Q: An arginine on a loop stands out among the many oily side chains at this site. Which protein does it belong to, and what is the starting binder?

A: The target is a B box-type domain-containing protein from Dorcoceras hygrometricum, possibly just one domain of it, and the design is a 70-residue helical minibinder. All structures here are computed, as is every verdict on binding; nothing is measured.

Q: Take these as the starting sequences.

Target: MDPLMFPPWLRDCIETRFYDERCEKHARKYKIIYCGTCRGSLVCEICWKDSTEHHGHDYLQVYIASWRTSISIGDISQFCDASNIQLYKINSKKVVYLNPNTKGREEKKDGTPKCLNCQRKLIESHYRFCSIACKVTSVFYVLYT

Binder: DEERERRLREIMKEIFKRLRSVRRRLRRGEKVSKEELREIAERLSYYVLFASGDLIDELFEEGKKVKKLQ

Predicted structure:
């Protein structure tokens, strides 16, 4: 018997605003790790490695650039099927964005690939969503039919 | 993989069977509890999270069929 497999911390993660902050204890390190069990703010990689509190917990490493949060495809794929989310390459790493681009506009040109949730342009026709959040929230489209 | 895909297709069938029932009852003026709607939404969220592109396409196509029944 399968319990509910949707990790509830992922919904919390999607709703959390992350900022580019240095670690208080390790000033040369940025806070980049989200712990799925502890939730809340990020911790740096040294605090993560040194802490016994986080042993065995699920986590994601986040990348924060240009006011957006992204997650490596390897990290997020442990918790969902990311194959239909638009892939980006940032600093030679393959990532997906956590949330849609707030500066983007709906693509109005017919026949172009568009995010099924937010209608923003996608770079290839095999993608269905621009971000993890859009994939998760597309449930509302089906329910309001 | 194939076992997960099979489970997801069964979940989709269950979801739309329940959605058709809900819509039929609402059309007749019956009330539908928020608890039932929440359960459907949770199952749908699970489906969407783990579904590949083909399964997403099937979900949206089935949703269109439910709309046409109105």
């Amino acid at each position: 018997m399968d319990p509910l497999m949707f990790p509830p911390w992922l919904r919390d993660c999607i709703e959390t605003r992350f900022y580019d902050e240095r670690c208080e204890k390790h000033a040369r390190k940025y806070k980049i790790i989200y712990c799925g069990t502890c939730r809340g703010s990020l911790v740096c990689e040294i605090c993560w490695k040194d802490s016994t509190e986080h042993h065995g917990h699920d986590y994601l490493q986040v990348y924060i650039a240009s006011w957006r949060t992204s997650i490596s495809i390897g990290d997020i794929s442990q918790f969902c099927d990311a194959s239909n989310i638009q892939l980006y390459k940032i600093n030679s790493k393959k990532v997906v964005y956590l949330n849609p681009n707030t500066k983007g506009r709906e693509e109005k040109k017919d026949g172009t690939p568009k995010c099924l949730n937010c209608q923003r342009k996608l770079i290839e026709s095999h993608y269905r969503f621009c971000s993890i959040a859009c994939k998760v929230t597309s449930v509302f489209y089906v329910l309001y039919t | 993989d194939e076992e997960r895909e099979r489970r997801l297709r069964e979940i989709m069938k269950e979801i739309f069977k329940r959605l058709r029932s809900v819509r039929r009852r609402l059309r007749r003026g019956e009330k539908v509890s928020k608890e039932e709607l929440r359960e459907i939404a949770e199952r749908l969220s699970y489906y969407v999270l783990f579904a590949s592109g083909d399964l997403i396409d099937e979900l949206f196509e089935e949703g269109k069929k439910v709309k046409k029944l109105q």

The first trial puts lysine in place of Met12, in the binder's first helix. Is that favourable or unfavourable for binding?

A: Unfavourable, by prediction. Neither residue keeps steady contact with the target. Elsewhere, the binder gains contacts with target Leu4 and Phe140 and loses some with Tyr141 and Val142, so the effect may be indirect. The starting design remains the running best.

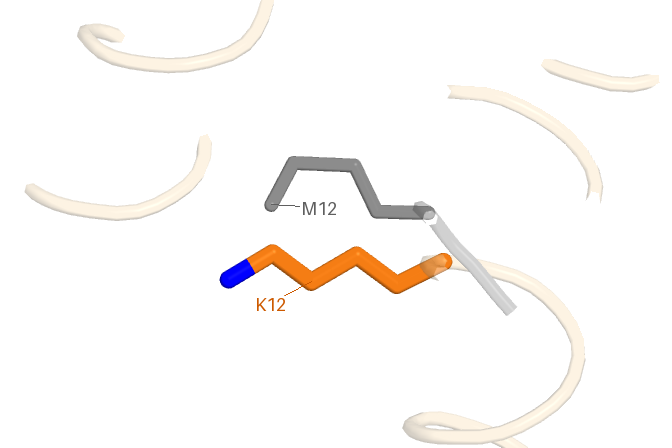
Lysine in place of Met12, with the old side chain gray and the new one orange; target residues, blue in these close-ups, are too distant to appear. These views use one predicted model apiece and draw its polar contacts as dashes; some don't hold up in repeat predictions, and the text doesn't count them.

Q: Is asparagine in place of Asp57, in the binder's third helix, likely to harm binding?

A: Yes, likely harmful. Asp57 forms a salt bridge with the target's loop arginine, Arg128. Asparagine is similar in size but uncharged, and makes only a hydrogen bond there, which suggests that the charge matters. Binder Phe60 also loses touch with target Tyr141.

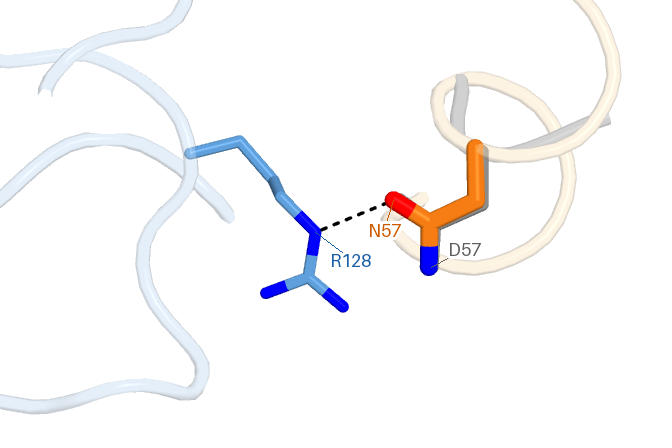
Asparagine in place of Asp57, beside target Arg128.

Q: Briefly: glutamate in place of Leu49, in the binder's second helix, and binding?

A: It is predicted to impair it badly. Leu49 nestles against target Phe6, Leu10 and Cys80, and its backbone hydrogen-bonds to that of Asp81. With glutamate, no reliable bound arrangement emerges. Burying a charge among those nonpolar residues is probably too costly.

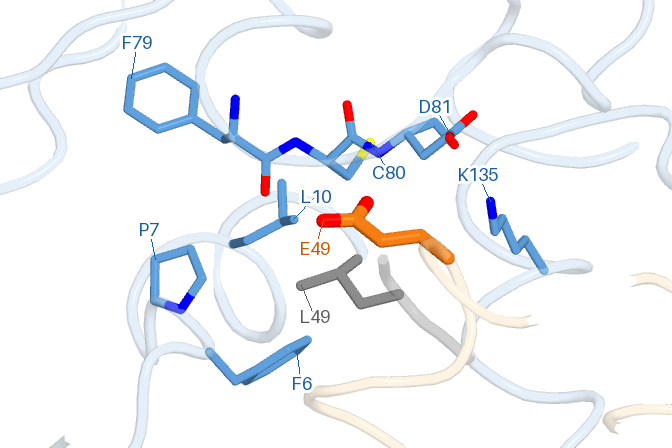
Glutamate in place of Leu49, overlaid on the earlier pose, among target Phe6, Leu10, Cys80 and Asp81.

Q: Assume proline in place of Leu49. Is binding predicted to drop?

A: No, it's predicted to rise, and this becomes the running best. Proline keeps the contact with target Phe6 and the backbone bond to Asp81, trades Leu10 and Cys80 for Val136, and adds a backbone hydrogen bond to Lys135. Other binder residues gain target Leu4 and Phe140 while easing off Val142 and Leu143. A compact, nonpolar ring may suit this spot and steady the end of the helix.

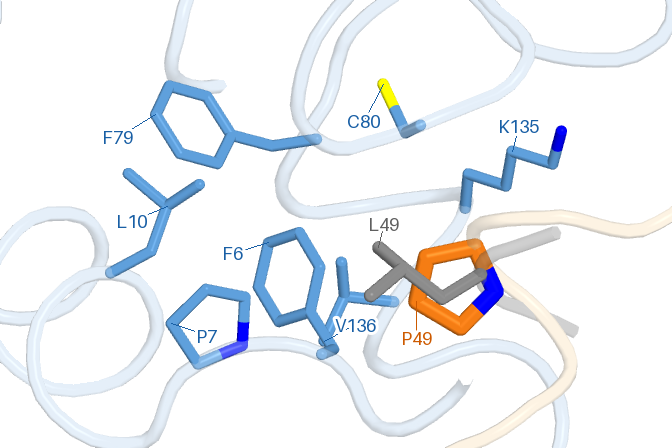
Proline in place of Leu49, near target Phe6, Lys135 and Val136.

Q: With Pro49 carried forward, is glutamate in place of the binder's Asp57 favourable or unfavourable?

A: Unfavourable in the model. The salt bridge to target Arg128 survives, and the longer side chain reaches Leu116, but binder Pro49 loses its bond to target Lys135 and binder Tyr46 its backbone bond to target Phe6. Charge alone seems insufficient; the extra length may nudge the binder out of position.

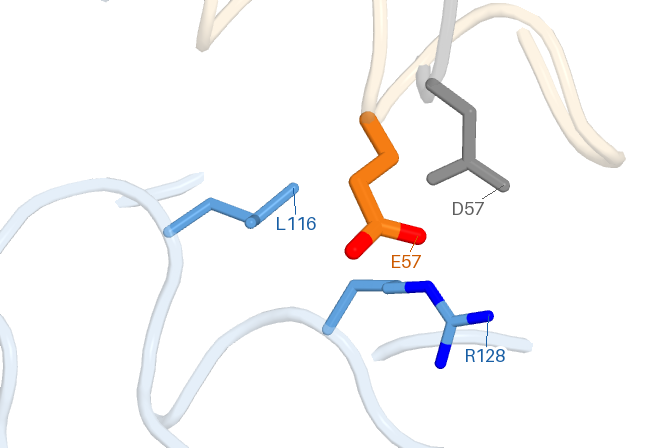
Glutamate in place of Asp57, with target Leu116 and Arg128.

Q: Is aspartate in place of Arg38, in the binder's second helix, likely to be harmful?

A: No, likely beneficial, and the swap joins the running best. Arg38 only grazes target Tyr144. Aspartate hydrogen-bonds to that tyrosine through both its side chain and its backbone, and the neighbouring binder Leu37 adds a backbone bond to it. A short acceptor appears to fit here better than a long, positive side chain.

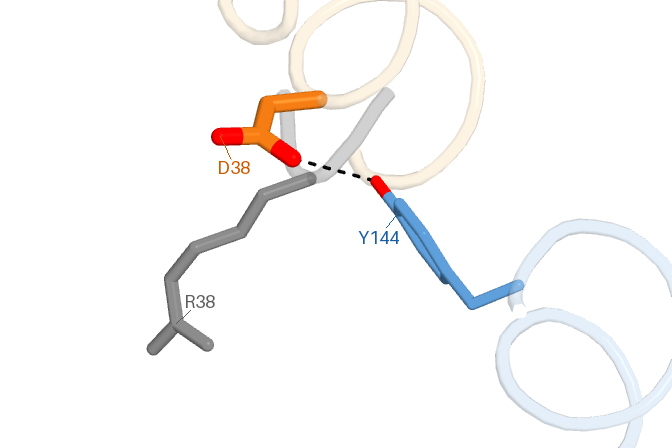
Aspartate in place of Arg38, next to target Tyr144.

Q: Briefly: valine in place of Phe60, in the binder's third helix?

A: Predicted to impair binding. The phenyl ring lies against target Leu116, Phe129, Ser138, Tyr141 and Val142, whereas valine merely brushes Leu116 and Val142. It probably leaves this largely hydrophobic pocket underfilled. Contacts with target Phe79, Arg128 and Lys135 also fall away elsewhere.

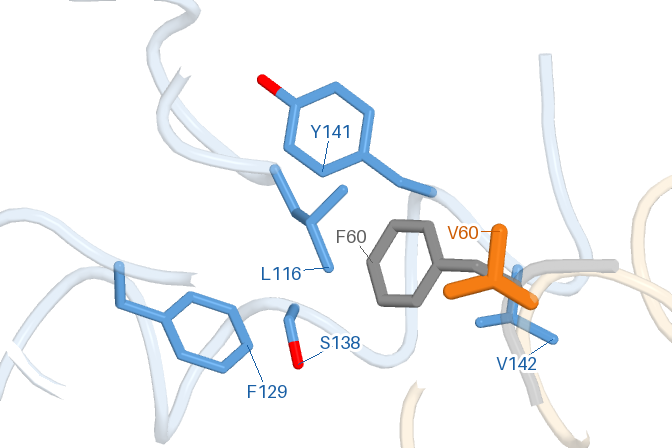
Valine in place of Phe60, amid target Leu116, Phe129, Ser138, Tyr141 and Val142.

Q: Assume alanine in place of Ser45, in the binder's second helix. Is binding predicted to drop?

A: No, it's predicted to stay about level. Serine lightly touches target Arg11 and Val139; alanine rests against Phe140 and makes a backbone hydrogen bond to Arg11. The hydroxyl seems dispensable, but with no clear gain the running best keeps serine.

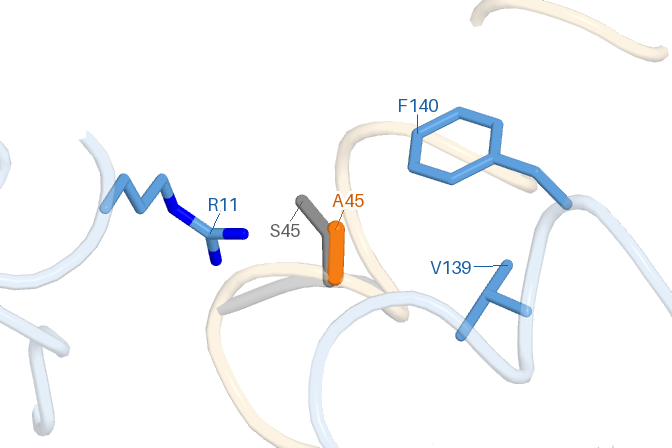
Alanine in place of Ser45, near target Arg11, Val139 and Phe140.

Q: Is alanine in place of Gly63, in the binder's third helix, favourable or unfavourable?

A: Strongly unfavourable, as modelled. Glycine sits just within reach of target Val142 and Leu143, and alanine presses against both. Despite some new contacts elsewhere, binder Ile56, Leu59 and Phe60 lose target Arg128, Val142 and Tyr141, respectively. Alanine usually stabilises a helix, but here its methyl group may wedge that helix away from the target.

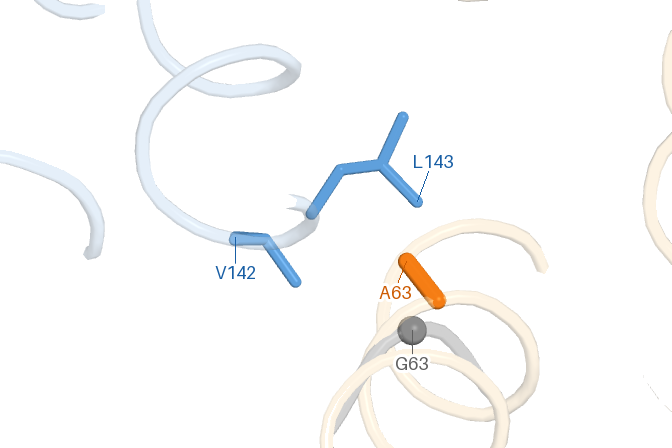
Alanine in place of Gly63, facing target Val142 and Leu143.

Q: Is serine in place of the binder's Asp57 likely to be harmful?

A: Yes, likely very harmful. Serine touches target Leu116, but the salt bridge to Arg128 becomes a hydrogen bond. Binder Asp54 takes up a salt bridge with the arginine, apparently without compensating, and contacts made by binder Pro49, Phe50 and Ile56 are lost.

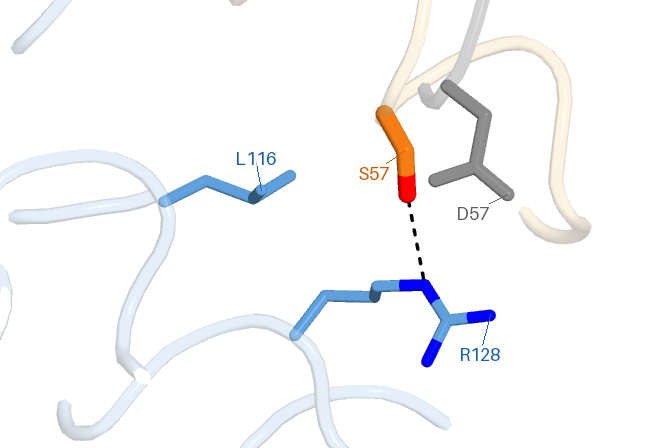
Serine in place of Asp57, with target Leu116 and Arg128.

Q: Briefly: proline in place of Phe50, at the end of the binder's second helix?

A: A large predicted loss of binding. Phe50 lies against target Leu4, Met5, Phe79 and Cys80. With proline, the binder adopts a different pose, in which this position only skims target Ile90 and Asn91. The aromatic ring probably anchors the original arrangement, though proline may also distort the backbone.

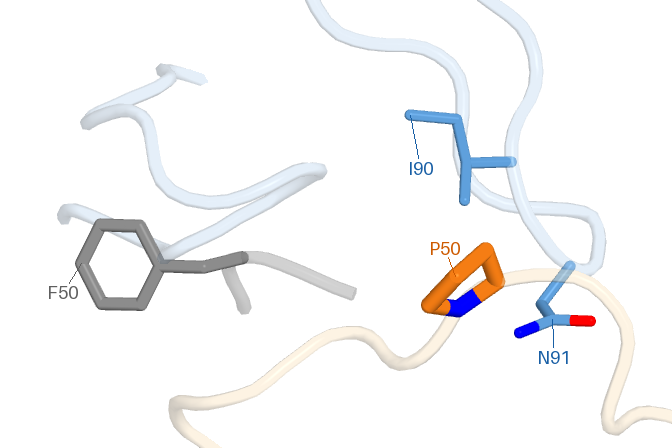
Proline in place of Phe50, with the old binder overlaid on the new pose, near target Ile90 and Asn91.

Q: Assume isoleucine in place of Tyr46, in the binder's second helix. Is binding predicted to drop?

A: No, it's predicted to rise, giving a new running best with Asp38, Ile46 and Pro49. Tyrosine leans on target Met5, while isoleucine only just reaches Leu4, and binder Phe50 loses its contact with target Phe79. The contacts do not explain the gain.

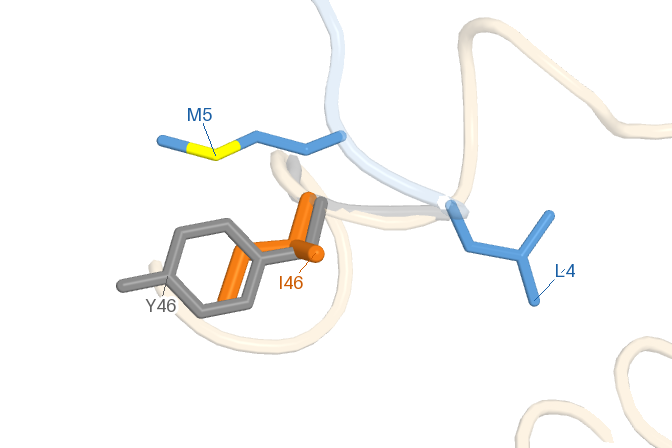
Isoleucine in place of Tyr46, near target Leu4 and Met5.

Q: Is lysine in place of Arg4, in the binder's first helix, favourable or unfavourable?

A: Neither; the prediction looks neutral, so arginine stays. Both rest against target Leu4, with lysine also reaching Pro3, and binder Arg7 gains a contact with that same leucine. Either long, positive side chain seems adequate.

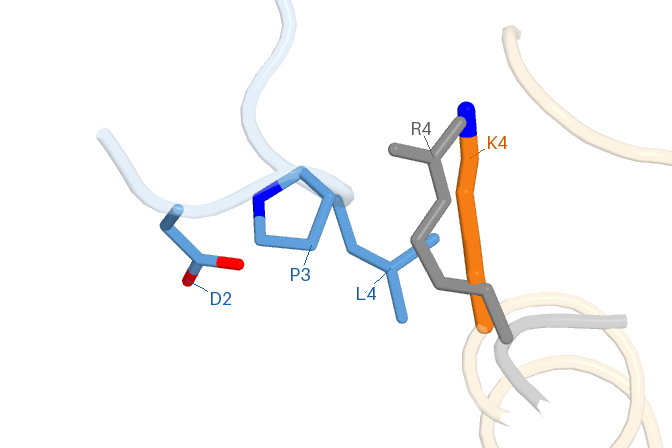
Lysine in place of Arg4, beside target Asp2, Pro3 and Leu4.

Q: Is glutamate in place of Ala51, in the loop after the binder's second helix, likely to be harmful?

A: Yes, likely severely so. The backbone of Ala51 hydrogen-bonds to target Asn84 and Lys135, and with glutamate the model finds no convincing way to dock the binder. A larger, negative side chain may crowd this turn or be repelled by the target's nearby Asp81.

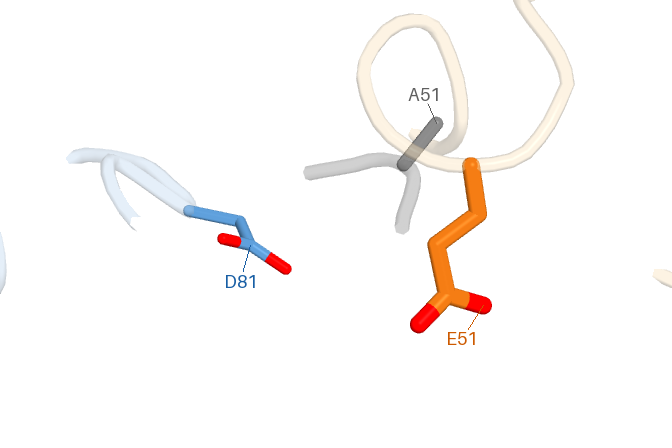
Glutamate in place of Ala51, overlaid on the earlier pose, near target Asp81.

Q: Briefly: leucine in place of the binder's Asp57?

A: Predicted to impair binding greatly. Leucine lies against target Leu116 and Arg128 but can offer the arginine neither a salt bridge nor a side-chain hydrogen bond. Binder Leu59 and Phe60 also lose target Val142 and Tyr141. Together, the swaps here suggest a need for both negative charge and short reach.

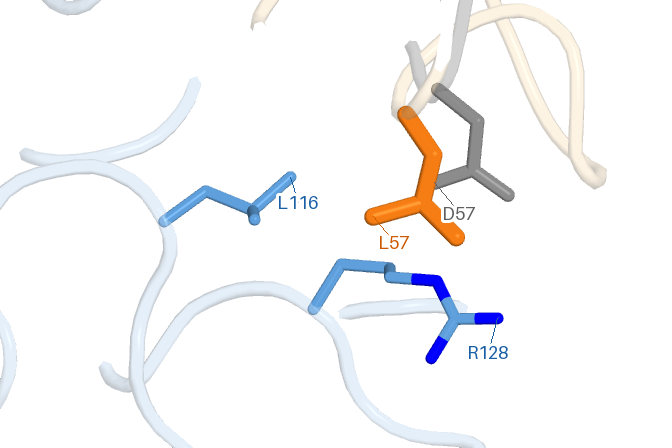
Leucine in place of Asp57, against target Leu116 and Arg128.

Q: Assume isoleucine in place of the binder's Phe60. Is binding predicted to drop?

A: Yes, it's predicted to drop sharply. Of the ring's partners on the target, only Leu116 remains, and binder Leu59 and Lys67 lose contacts along the target's last helix. As with valine, a branched aliphatic side chain seems a poor substitute for a broad, flat ring.

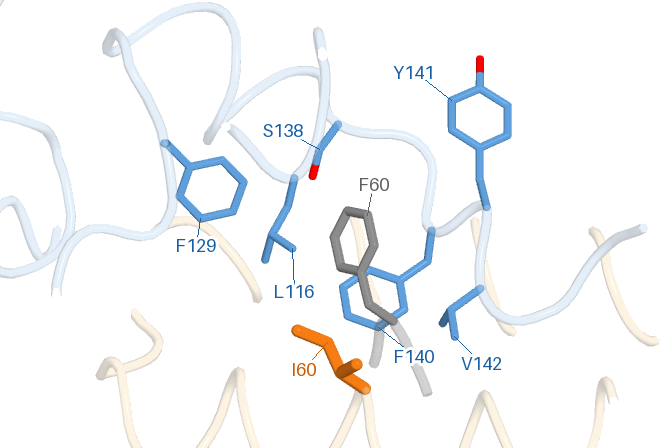
Isoleucine in place of Phe60, with target Leu116, Phe129, Tyr141 and Val142.

Q: Is glutamate in place of Leu44, in the binder's second helix, favourable or unfavourable?

A: Highly unfavourable, according to the prediction. Leucine sits against target Val139. Glutamate makes no lasting contact, and the binder shifts to another pose, plausibly because a charge is unwelcome on this hydrophobic face.

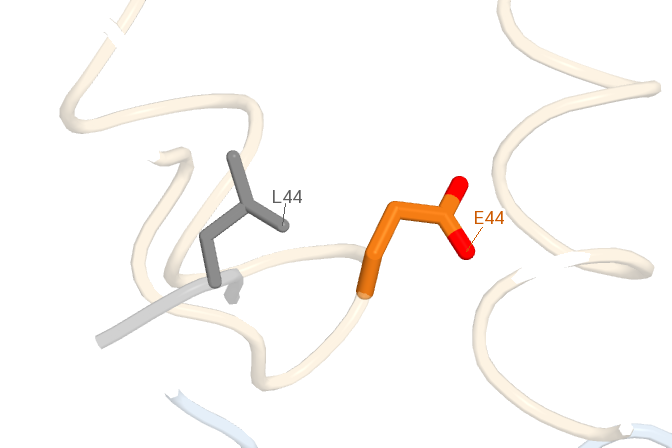
Glutamate in place of Leu44, with the old binder overlaid on the new pose and no target residue near enough to draw.

Q: Which design comes out best overall?

A: The one with aspartate in place of Arg38, isoleucine in place of Tyr46 and proline in place of Leu49. It is predicted to bind far better than the start, and its interface is modelled with confidence.

Final binder: DEERERRLREIMKEIFKRLRSVRRRLRRGEKVSKEELDEIAERLSIYVPFASGDLIDELFEEGKKVKKLQ

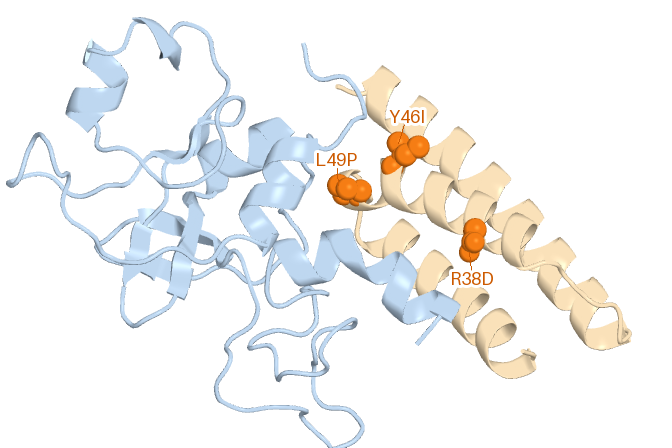
The final complex, with the target pale blue, the binder pale orange and the side chains that differ from the start as orange spheres.

Q: What does this target want from a binder?

A: The predictions favour a mostly hydrophobic interface with well-placed polar anchors. The binder's Phe50 covers target Leu4, Met5, Phe6 and Cys80, its Phe60 fills the pocket around target Phe129 and Tyr141, and its Leu44 meets target Val139. Proline suits binder position 49, where it and Ala51 make backbone bonds to the target's Asp81 and Asn84, respectively. Aspartate is preferred at binder position 57, for target Arg128, and at 38, for target Tyr144. Glycine at 63 appears to let the third helix sit close.

On the binder, isoleucine is favoured over tyrosine at 46 for unclear reasons, while positions 4 and 45 tolerate the conservative swaps tried. The predictions argue against glutamate at 44, 49 or 51, lysine at 12, losing either anchoring phenyl ring, adding bulk at 63, and lengthening or neutralising Asp57.